# Substitutions in an antibody against a VRR-NUC domain protein

The target is a VRR-NUC domain-containing protein from a Candidatus Kaiserbacteria bacterium. The site centres on its C-terminal helix and the neighbouring strands and loops.

Target sequence: MHRAARRDKNEAEIIEALRRHGYSVDQVDSDGTPDLLVGFAGINLLMEVKSKSGKLTKPQVKWHEHWGGQKAIIRSVDEALNVAEGYFNA

Starting antibody Fv: VH: QVHLEESGGGLVKPGGSLRLSCVASGFTLSSYQMSWIRQAPGKGLEWLSYIGTYDGYTSNADSMKGRFTISRDNARSSLYLQVHSLRVEDTAVYYCARGLRGAPGALNALDHWGQGTLVTVSS VL: QSALTQPPSASGTPGQRVTISCSGSSSNIGGLYVHWYQQLPGTAPKLLIYSNNQRPSGVPDRFSGSRSGTSASLAISGLRSEDEADYYCAAYDTIRSLGVFGTGTKVTVL

Structure prediction before any mutation:
Amino acid sequence: MHRAARRDKNEAEIIEALRRHGYSVDQVDSDGTPDLLVGFAGINLLMEVKSKSGKLTKPQVKWHEHWGGQKAIIRSVDEALNVAEGYFNA
Amino acid sequence: QVHLEESGGGLVKPGGSLRLSCVASGFTLSSYQMSWIRQAPGKGLEWLSYIGTYDGYTSNADSMKGRFTISRDNARSSLYLQVHSLRVEDTAVYYCARGLRGAPGALNALDHWGQGTLVTVSS
Amino acid sequence: QSALTQPPSASGTPGQRVTISCSGSSSNIGGLYVHWYQQLPGTAPKLLIYSNNQRPSGVPDRFSGSRSGTSASLAISGLRSEDEADYYCAAYDTIRSLGVFGTGTKVTVL
Repeated sequence: MHRAARRDKNEAEIIEALRRHGYSVDQVDSDGTPDLLVGFAGINLLMEVKSKSGKLTKPQVKWHEHWGGQKAIIRSVDEALNVAEGYFNA
Repeated sequence: QVHLEESGGGLVKPGGSLRLSCVASGFTLSSYQMSWIRQAPGKGLEWLSYIGTYDGYTSNADSMKGRFTISRDNARSSLYLQVHSLRVEDTAVYYCARGLRGAPGALNALDHWGQGTLVTVSS
Repeated sequence: QSALTQPPSASGTPGQRVTISCSGSSSNIGGLYVHWYQQLPGTAPKLLIYSNNQRPSGVPDRFSGSRSGTSASLAISGLRSEDEADYYCAAYDTIRSLGVFGTGTKVTVL
């Protein structure tokens, strides 16, 4: 198994931190979709991982505009953990 | 019973500073995400900042950067908002509020509010 | 655009149904859940609806919420004089990394 696209160091640190705190995390490798599928307590959240200055690409903008499920943009380990805590209420 | 009580408001001149306090009782402060919200007279609600449960994470409104700092002292069960370089447009009632726990999808749902403390910025 | 958009006012007579819209974007309502607050005159806001359509204990079932796309709606059925208040929607905004409130709707009971 391998990723379809290059992942950065920020994403790897976020995945590790989420898993260490008990969240299920899988990487998504479809063009324009968020990077992470995060699961806990019977529900899911898609997380788009960006650097603090990163912008959504045009495919990502299109995906985010039409997607009717739960999603968030995450820029750091601490942001990911706090968004996950508030969303999943772990 | 859950209770939040703000204090530290009052009359201050432009350029001045205040520290707002919020004393929490009936729950363990460190277990909850907490927020500061303000409301200018006759205006709507404005989210200023929140402090998370992990690693002291804070997030602040862009309009408040460099002037407002949220913090908490879990041993004193108190939340603080340090405000600097106050302007007339910062005149508002300031509320502390607790993030809901025990419900999926409740990120930044504020289930308990204090009664507010008035800050008036006037020369 | 720092706020979610709501109509400034809505009105009804006792017993009627009033709905309040809340319009946001893909970074807030379109991504995460919507919450609603009631603010009675001279008081602090109170959580009325959380996670789109859930009522906290003590909130009567005549208050209901819904979300579709980047918009949300609060419905008040069986309108009563005590429902005269300001109503605010709110959602976490993932670009701002902070909650944002709607512009507020004053409900008047005629």

Numbering is sequential along each chain. All structures and binding effects are computed, not measured, and may be mistaken. Each round is compared with the parent, the best design so far.

## Round 1: heavy-chain Gly52→His, light-chain Ile95→Trp and Ser97→Arg

Q: Up, down or flat: how do Gly52→His, Ile95→Trp and Ser97→Arg affect binding?

A: Sharply down, in the prediction. In the parent, light-chain Ser97 hydrogen-bonds to target Arg75 and Glu79, while the other two residues only graze the target. The variant cannot be placed reliably, so crowding by three larger side chains is only a possible cause. The parent stays.

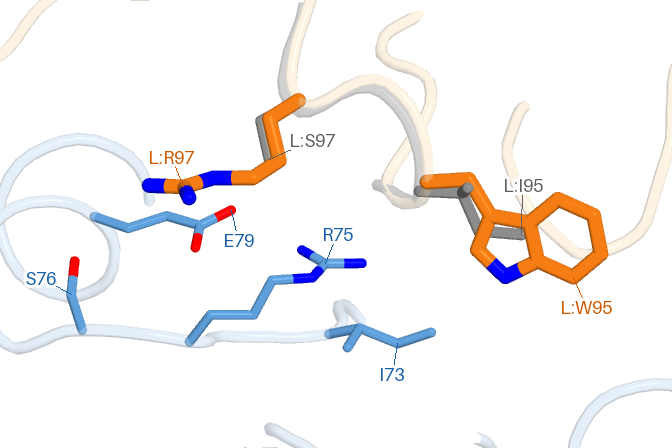
Light-chain Ser97→Arg and Ile95→Trp, overlaid on the parent's pose near target Ile73, Arg75 and Glu79, with old side chains gray, new ones orange and target residues blue. These views use one predicted model apiece and draw its polar contacts as dashes; the text goes by what most predictions agree on, which may be fewer bonds.

## Round 2: heavy-chain Tyr57→Phe and Gly105→Asp

Q: What is the binding consequence of Tyr57→Phe with Gly105→Asp?

A: Greatly reduced predicted binding, so neither is kept. Heavy-chain Tyr57 lies against target Asp78, Glu79 and Asn82, and heavy-chain Gly105 shares a backbone hydrogen bond with target Tyr87. The new contacts are uncertain; losing either the hydroxyl or glycine's flexibility could matter.

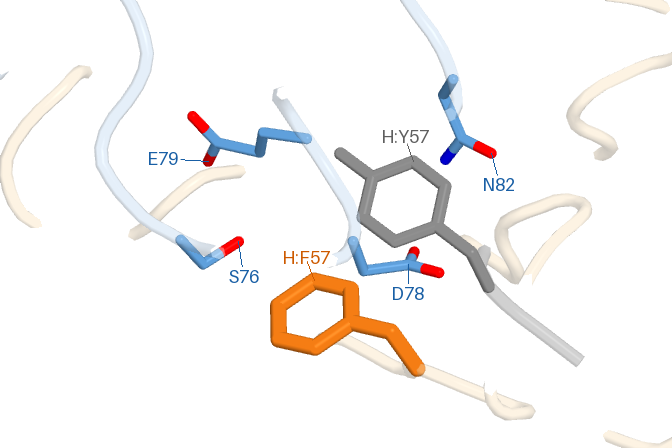
Heavy-chain Tyr57→Phe beside target Asp78, Glu79 and Asn82.

## Round 3: heavy-chain Pro104→Val, light-chain Tyr33→Phe

Q: With Pro104→Val and Tyr33→Phe, does the binder become less sticky?

A: No, it is predicted to be about equally sticky. Valine rests on target Ile43, which proline only brushed. Phenylalanine keeps tyrosine's contact with target Gln70 but loses target Tyr87. The effects may cancel or both be small, and the parent stays.

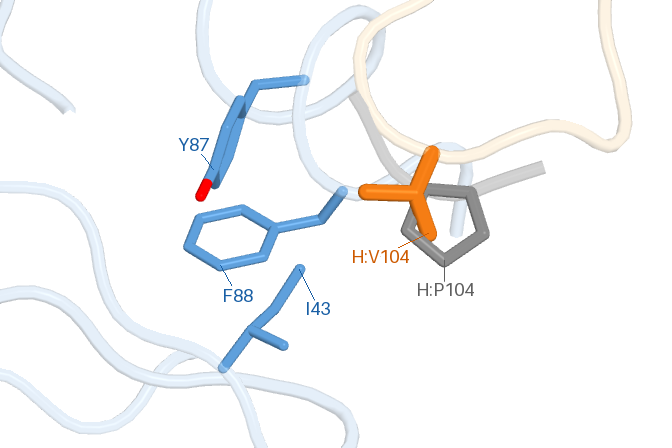
Heavy-chain Pro104→Val beside target Ile43, Tyr87 and Phe88.

## Round 4: heavy-chain Arg101→Gln, light-chain Leu32→Ser and Ser97→Lys

Q: How does the Arg101→Gln, Leu32→Ser and Ser97→Lys variant bind compared with the parent?

A: Much more weakly, as modelled, and it is dropped. Its position is uncertain, but glutamine cannot form heavy-chain Arg101's salt bridge to target Glu85. Light-chain Leu32's packing against target Tyr87 and light-chain Ser97's hydrogen bonds may also suffer.

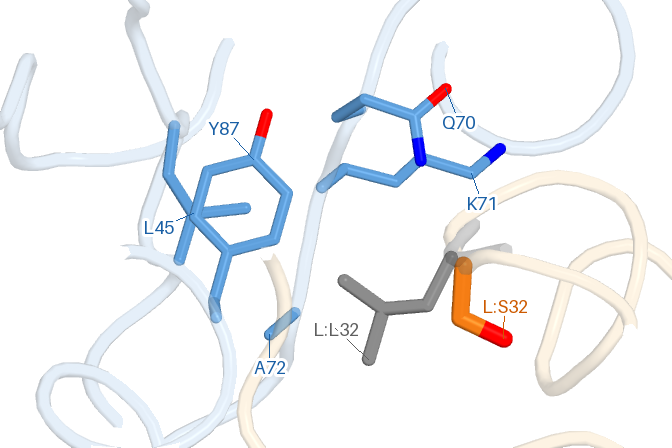
Light-chain Leu32→Ser, overlaid on the parent's pose near target Leu45, Gln70 and Tyr87.

## Round 5: heavy-chain Tyr50→Asp and Leu107→Gln

Q: Which binds more strongly, the parent or Tyr50→Asp with Leu107→Gln?

A: The parent, by a wide predicted margin, so it stays. Heavy-chain Leu107 sits against target Val83 and Gly86, while heavy-chain Tyr50 skims target Asn82. No dependable arrangement emerges for the variant. Glutamine may suit that nonpolar patch poorly, and aspartate adds negative charge near an acidic helix.

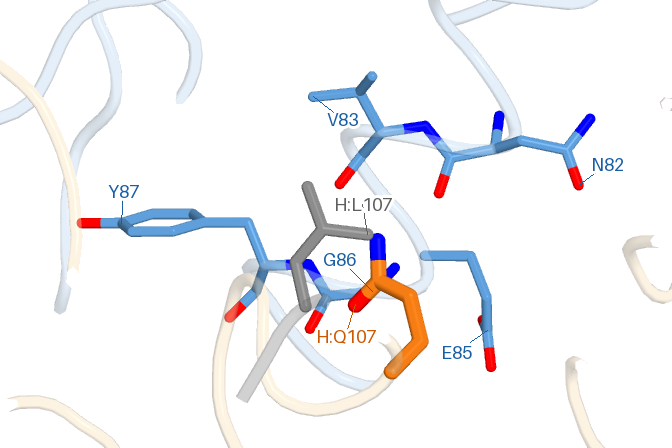
Heavy-chain Leu107→Gln, overlaid on the parent's pose near target Val83, Gly86 and Tyr87.

## Round 6: heavy-chain Tyr57→Thr, light-chain Tyr92→Arg and Ser97→Gln

Q: Is binding up, down or flat with Tyr57→Thr, Tyr92→Arg and Ser97→Gln?

A: Far down, by computation, and none is kept. Two rings disappear: heavy-chain Tyr57 from the target helix and light-chain Tyr92 from target Val83. Light-chain Ser97 also gives way to a longer side chain. Lost packing is plausible, though the new contacts are unresolved.

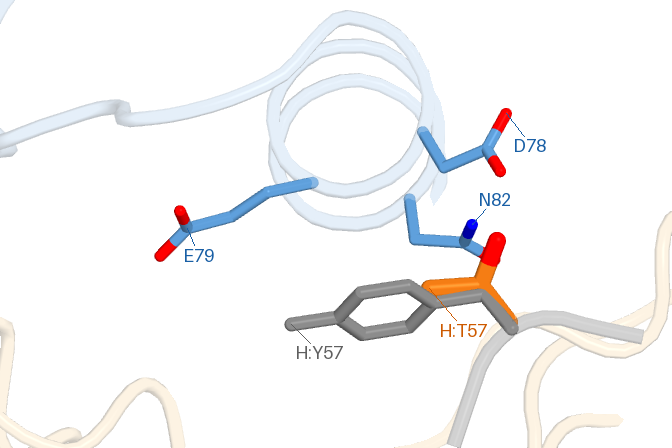
Heavy-chain Tyr57→Thr, overlaid on the parent's pose near target Asp78, Glu79 and Asn82.

## Round 7: light-chain Tyr92→Lys and Thr94→Trp

Q: In brief, what do Tyr92→Lys and Thr94→Trp do to binding?

A: They reduce predicted binding and are discarded. Light-chain Thr94 fits against target Ala72 and Ile73 and hydrogen-bonds to the latter's backbone. Tryptophan may be too large there, and lysine would bring charge toward nonpolar target Val83, but the variant's structure is too uncertain to tell.

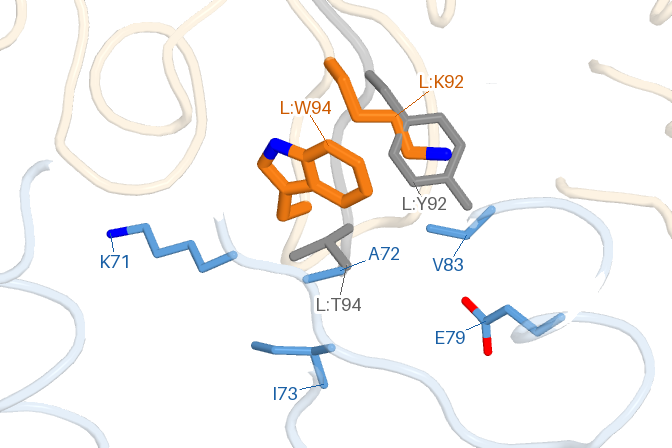
Light-chain Thr94→Trp and Tyr92→Lys near target Ala72, Ile73 and Val83.

## Round 8: light-chain Leu32→Phe, Tyr33→Phe and Thr94→Gln

Q: Do Leu32→Phe, Tyr33→Phe and Thr94→Gln make the binder less sticky?

A: Yes, it is expected to be much less sticky, so the parent stays. Light-chain Leu32 and Tyr33 both touch target Tyr87 in the parent. Glutamine may spoil threonine's close fit to the target strand, but without a trustworthy structure or separate variants, no one substitution can be blamed.

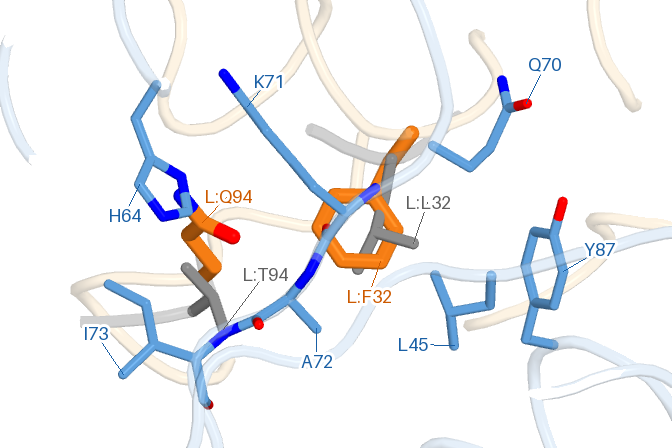
Light-chain Thr94→Gln and Leu32→Phe near target Leu45, Ala72, Ile73 and Tyr87.

## Round 9: heavy-chain Gly102→His and Pro104→Leu, light-chain Ser97→Asn

Q: Compared with the parent, how does the Gly102→His, Pro104→Leu and Ser97→Asn variant bind?

A: Far more weakly, the prediction says, and it is set aside. Heavy-chain Gly102 hydrogen-bonds through its backbone to target Asn89. Replacing it and the nearby proline could reshape CDR-H3, while asparagine could disturb light-chain Ser97's bonds. The variant's own contacts are unclear.

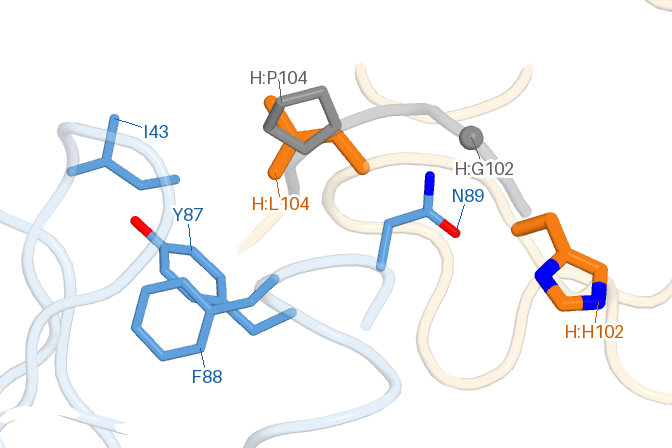
Heavy-chain Pro104→Leu and Gly102→His near target Ile43, Tyr87 and Asn89.

## Round 10: heavy-chain Asp55→Arg

Q: Ranking Asp55→Arg against the parent, which binds more strongly?

A: The variant is predicted to be stronger, and it becomes the parent. Aspartate held a negative charge close to target Asp78. Arginine lies against that residue and forms a salt bridge with it. This lone substitution probably helps by turning repulsion into attraction.

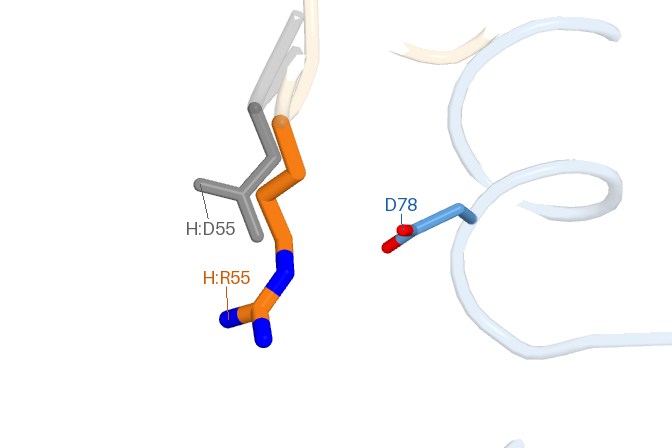
Heavy-chain Asp55→Arg beside target Asp78.

## Round 11: heavy-chain Tyr54→Met, light-chain Gly31→Ser

Q: Up, down or flat: where do Tyr54→Met and Gly31→Ser take binding?

A: Up, as modelled, and both carry forward. Methionine gives up target His21 but keeps tyrosine's contacts with target Leu81, Asn82 and Glu85. Serine retains the backbone hydrogen bond to target Lys71 and adds packing against it.

Nearby, light-chain Gly30 gains a hydrogen bond to target Lys71 and light-chain Leu32 reaches target Gln70, although light-chain Tyr92 leaves target Val83. A snugger CDR-L1 or methionine's flexibility could explain the gain.

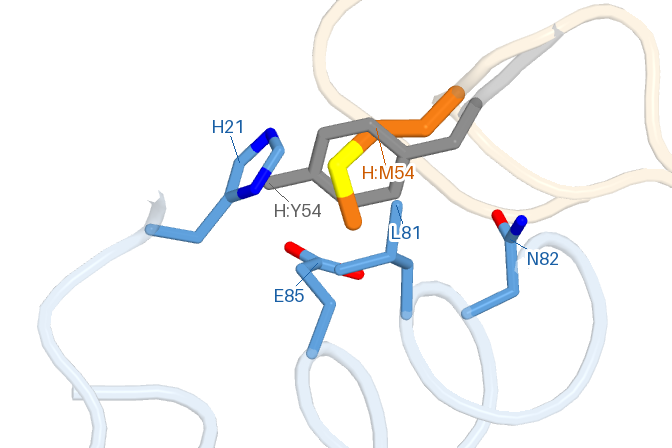
Heavy-chain Tyr54→Met among target His21, Leu81, Asn82 and Glu85.

## Round 12: heavy-chain Tyr50→Phe, light-chain Leu32→Phe and Tyr33→Phe

Q: What is the binding consequence of Tyr50→Phe, Leu32→Phe and Tyr33→Phe?

A: Enhanced predicted binding, and all three join the parent. Light-chain Leu32 touched target Gln70 and Tyr87; its replacement spans target Leu45, Lys71, Ala72, Val83 and Tyr87, a largely nonpolar patch suited to a ring. Light-chain Phe33 stays on target Gln70, and heavy-chain Phe50 makes no lasting contact.

Heavy-chain Thr53 gains a hydrogen bond to target Glu85, and light-chain Tyr92 regains target Val83 as heavy-chain Leu107 loses it. Filling the patch is a likely, though not isolated, cause. Both light-chain substitutions also appeared in round 8, suggesting that Thr94→Gln or the earlier parent was the obstacle there.

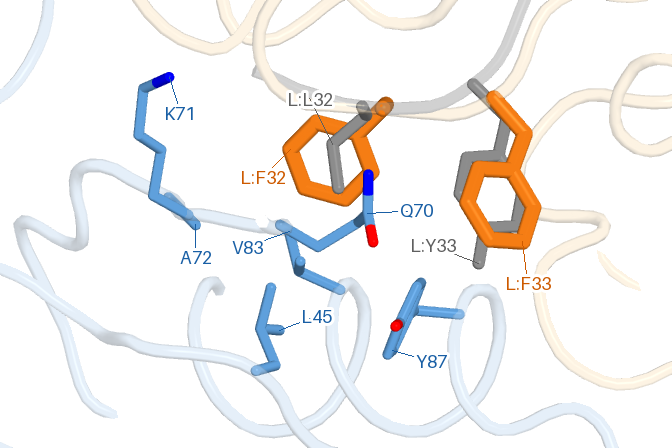
Light-chain Leu32→Phe and Tyr33→Phe near target Leu45, Gln70, Val83 and Tyr87.

## Round 13: heavy-chain Ala103→Glu, light-chain Thr94→Ser

Q: Is the binder less sticky with Ala103→Glu and Thr94→Ser?

A: Yes, far less in the prediction, so neither is kept. Glutamate preserves alanine's backbone bonds to target Asn89, and serine preserves threonine's contacts. However, light-chain Phe32 loses target Leu45 and Val83. The missing methyl or added charge may shift the fit, though the local contacts do not explain so large a drop.

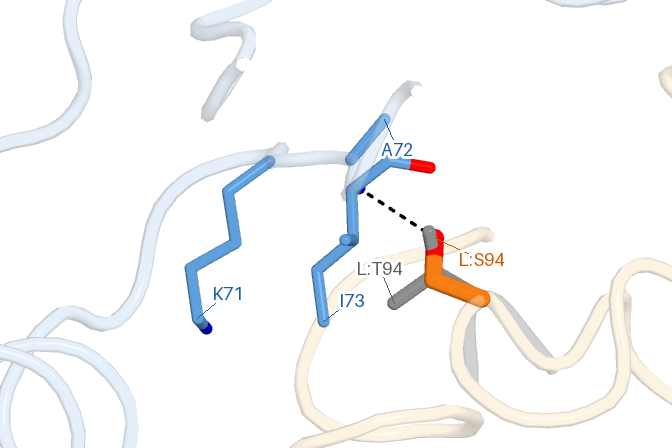
Light-chain Thr94→Ser beside target Lys71, Ala72 and Ile73.

## Round 14: heavy-chain Gln33→Thr and Gly102→Phe, light-chain Ser26→Ala

Q: How does the Gln33→Thr, Gly102→Phe and Ser26→Ala variant compare with the parent?

A: It is computed to bind more weakly and is dropped. Heavy-chain Gln33 hydrogen-bonds to target Glu85 and the backbone of target Asn82; threonine, perhaps too short, makes neither bond. The other two positions keep their contacts with target Asn89 and Glu65. Heavy-chain Thr53 also loses target Glu85, and heavy-chain Leu107 loses target Tyr87, suggesting a looser hold on the helix.

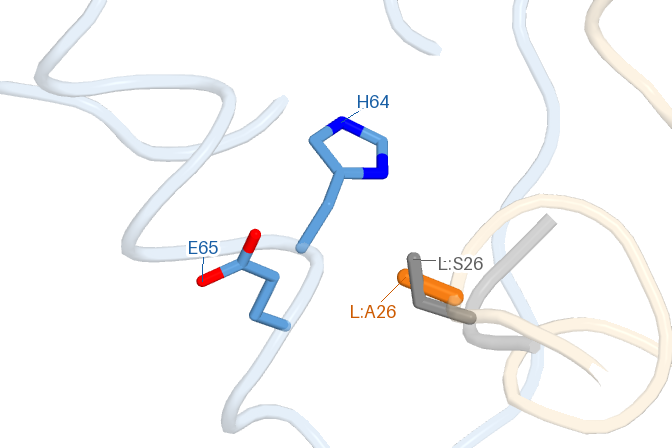
Light-chain Ser26→Ala beside target His64 and Glu65.

## Round 15: heavy-chain Pro104→Tyr

Q: Which binds more strongly, Pro104→Tyr or the parent?

A: The parent is predicted to be far stronger, and it stays. Neither side chain touches the target much, so the effect seems indirect. Heavy-chain Gln33 loses its hydrogen bond to target Glu85, heavy-chain Gly102 its backbone pairing with target Asn89, and heavy-chain Leu107 its contact with target Tyr87, though heavy-chain Arg55 gains target Val77. Since valine was tolerated in round 3, tyrosine's bulk is a likelier cause than a strict need for proline.

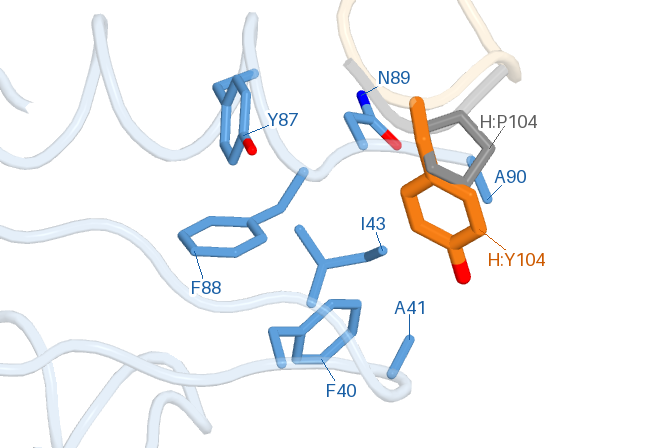
Heavy-chain Pro104→Tyr near target Ala41, Ile43, Tyr87 and Asn89.

## Round 16: heavy-chain Thr53→Pro and Arg101→Gly

Q: Do Thr53→Pro and Arg101→Gly leave binding up, down or flat?

A: Steeply down, as predicted, and neither is kept. Heavy-chain Thr53 hydrogen-bonds to target Asn82 and Glu85, while heavy-chain Arg101 now only brushes the target's tail. Proline lacks a hydroxyl and constrains the backbone, and glycine may loosen CDR-H3, but the variant cannot be positioned well enough to check.

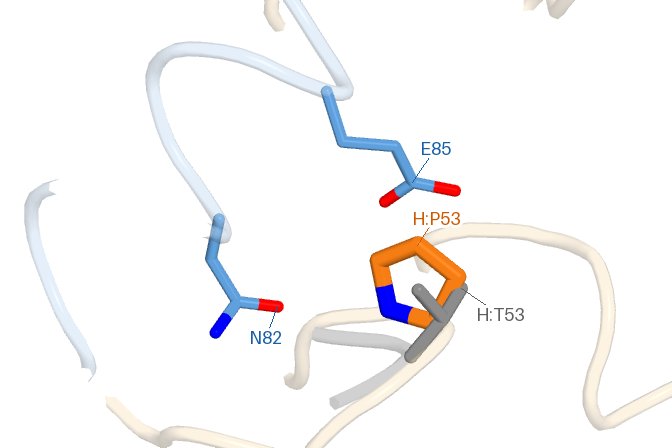
Heavy-chain Thr53→Pro, overlaid on the parent's pose near target Asn82 and Glu85.

## The resulting design

The best design comes from round 12 and is predicted to bind far better than the start. It carries heavy-chain Tyr50→Phe, Tyr54→Met and Asp55→Arg, with light-chain Gly31→Ser, Leu32→Phe and Tyr33→Phe.

Final sequence: VH: QVHLEESGGGLVKPGGSLRLSCVASGFTLSSYQMSWIRQAPGKGLEWLSFIGTMRGYTSNADSMKGRFTISRDNARSSLYLQVHSLRVEDTAVYYCARGLRGAPGALNALDHWGQGTLVTVSS VL: QSALTQPPSASGTPGQRVTISCSGSSSNIGSFFVHWYQQLPGTAPKLLIYSNNQRPSGVPDRFSGSRSGTSASLAISGLRSEDEADYYCAAYDTIRSLGVFGTGTKVTVL

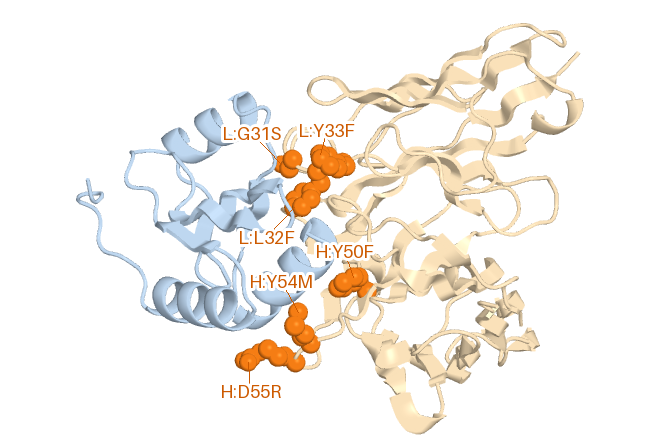
The final complex, with the target pale blue, the binder pale orange and side chains that differ from the start as orange spheres.

## What does this target want from a binder?

Along the target helix, the predictions favor a positive heavy-chain Arg55 facing target Asp78, hydrogen bonds from heavy-chain Gln33 and Thr53 to target Asn82 and Glu85, and packing from heavy-chain Met54 and Tyr57. CDR-H3 holds the helix end and tail mainly through its backbone, helped by nonpolar heavy-chain Leu107.

On the light chain, they favor aromatic Phe32 and Tyr92 on the nonpolar patch, with small polar Ser31, Thr94 and Ser97 along and beside the target strand.

They argue against negative charge at heavy-chain position 55 and tyrosine's bulk at heavy-chain position 104. Every variant that altered heavy-chain Tyr57 or Gly102, or light-chain Tyr92, Thr94 or Ser97, also lost predicted binding, although always alongside other substitutions.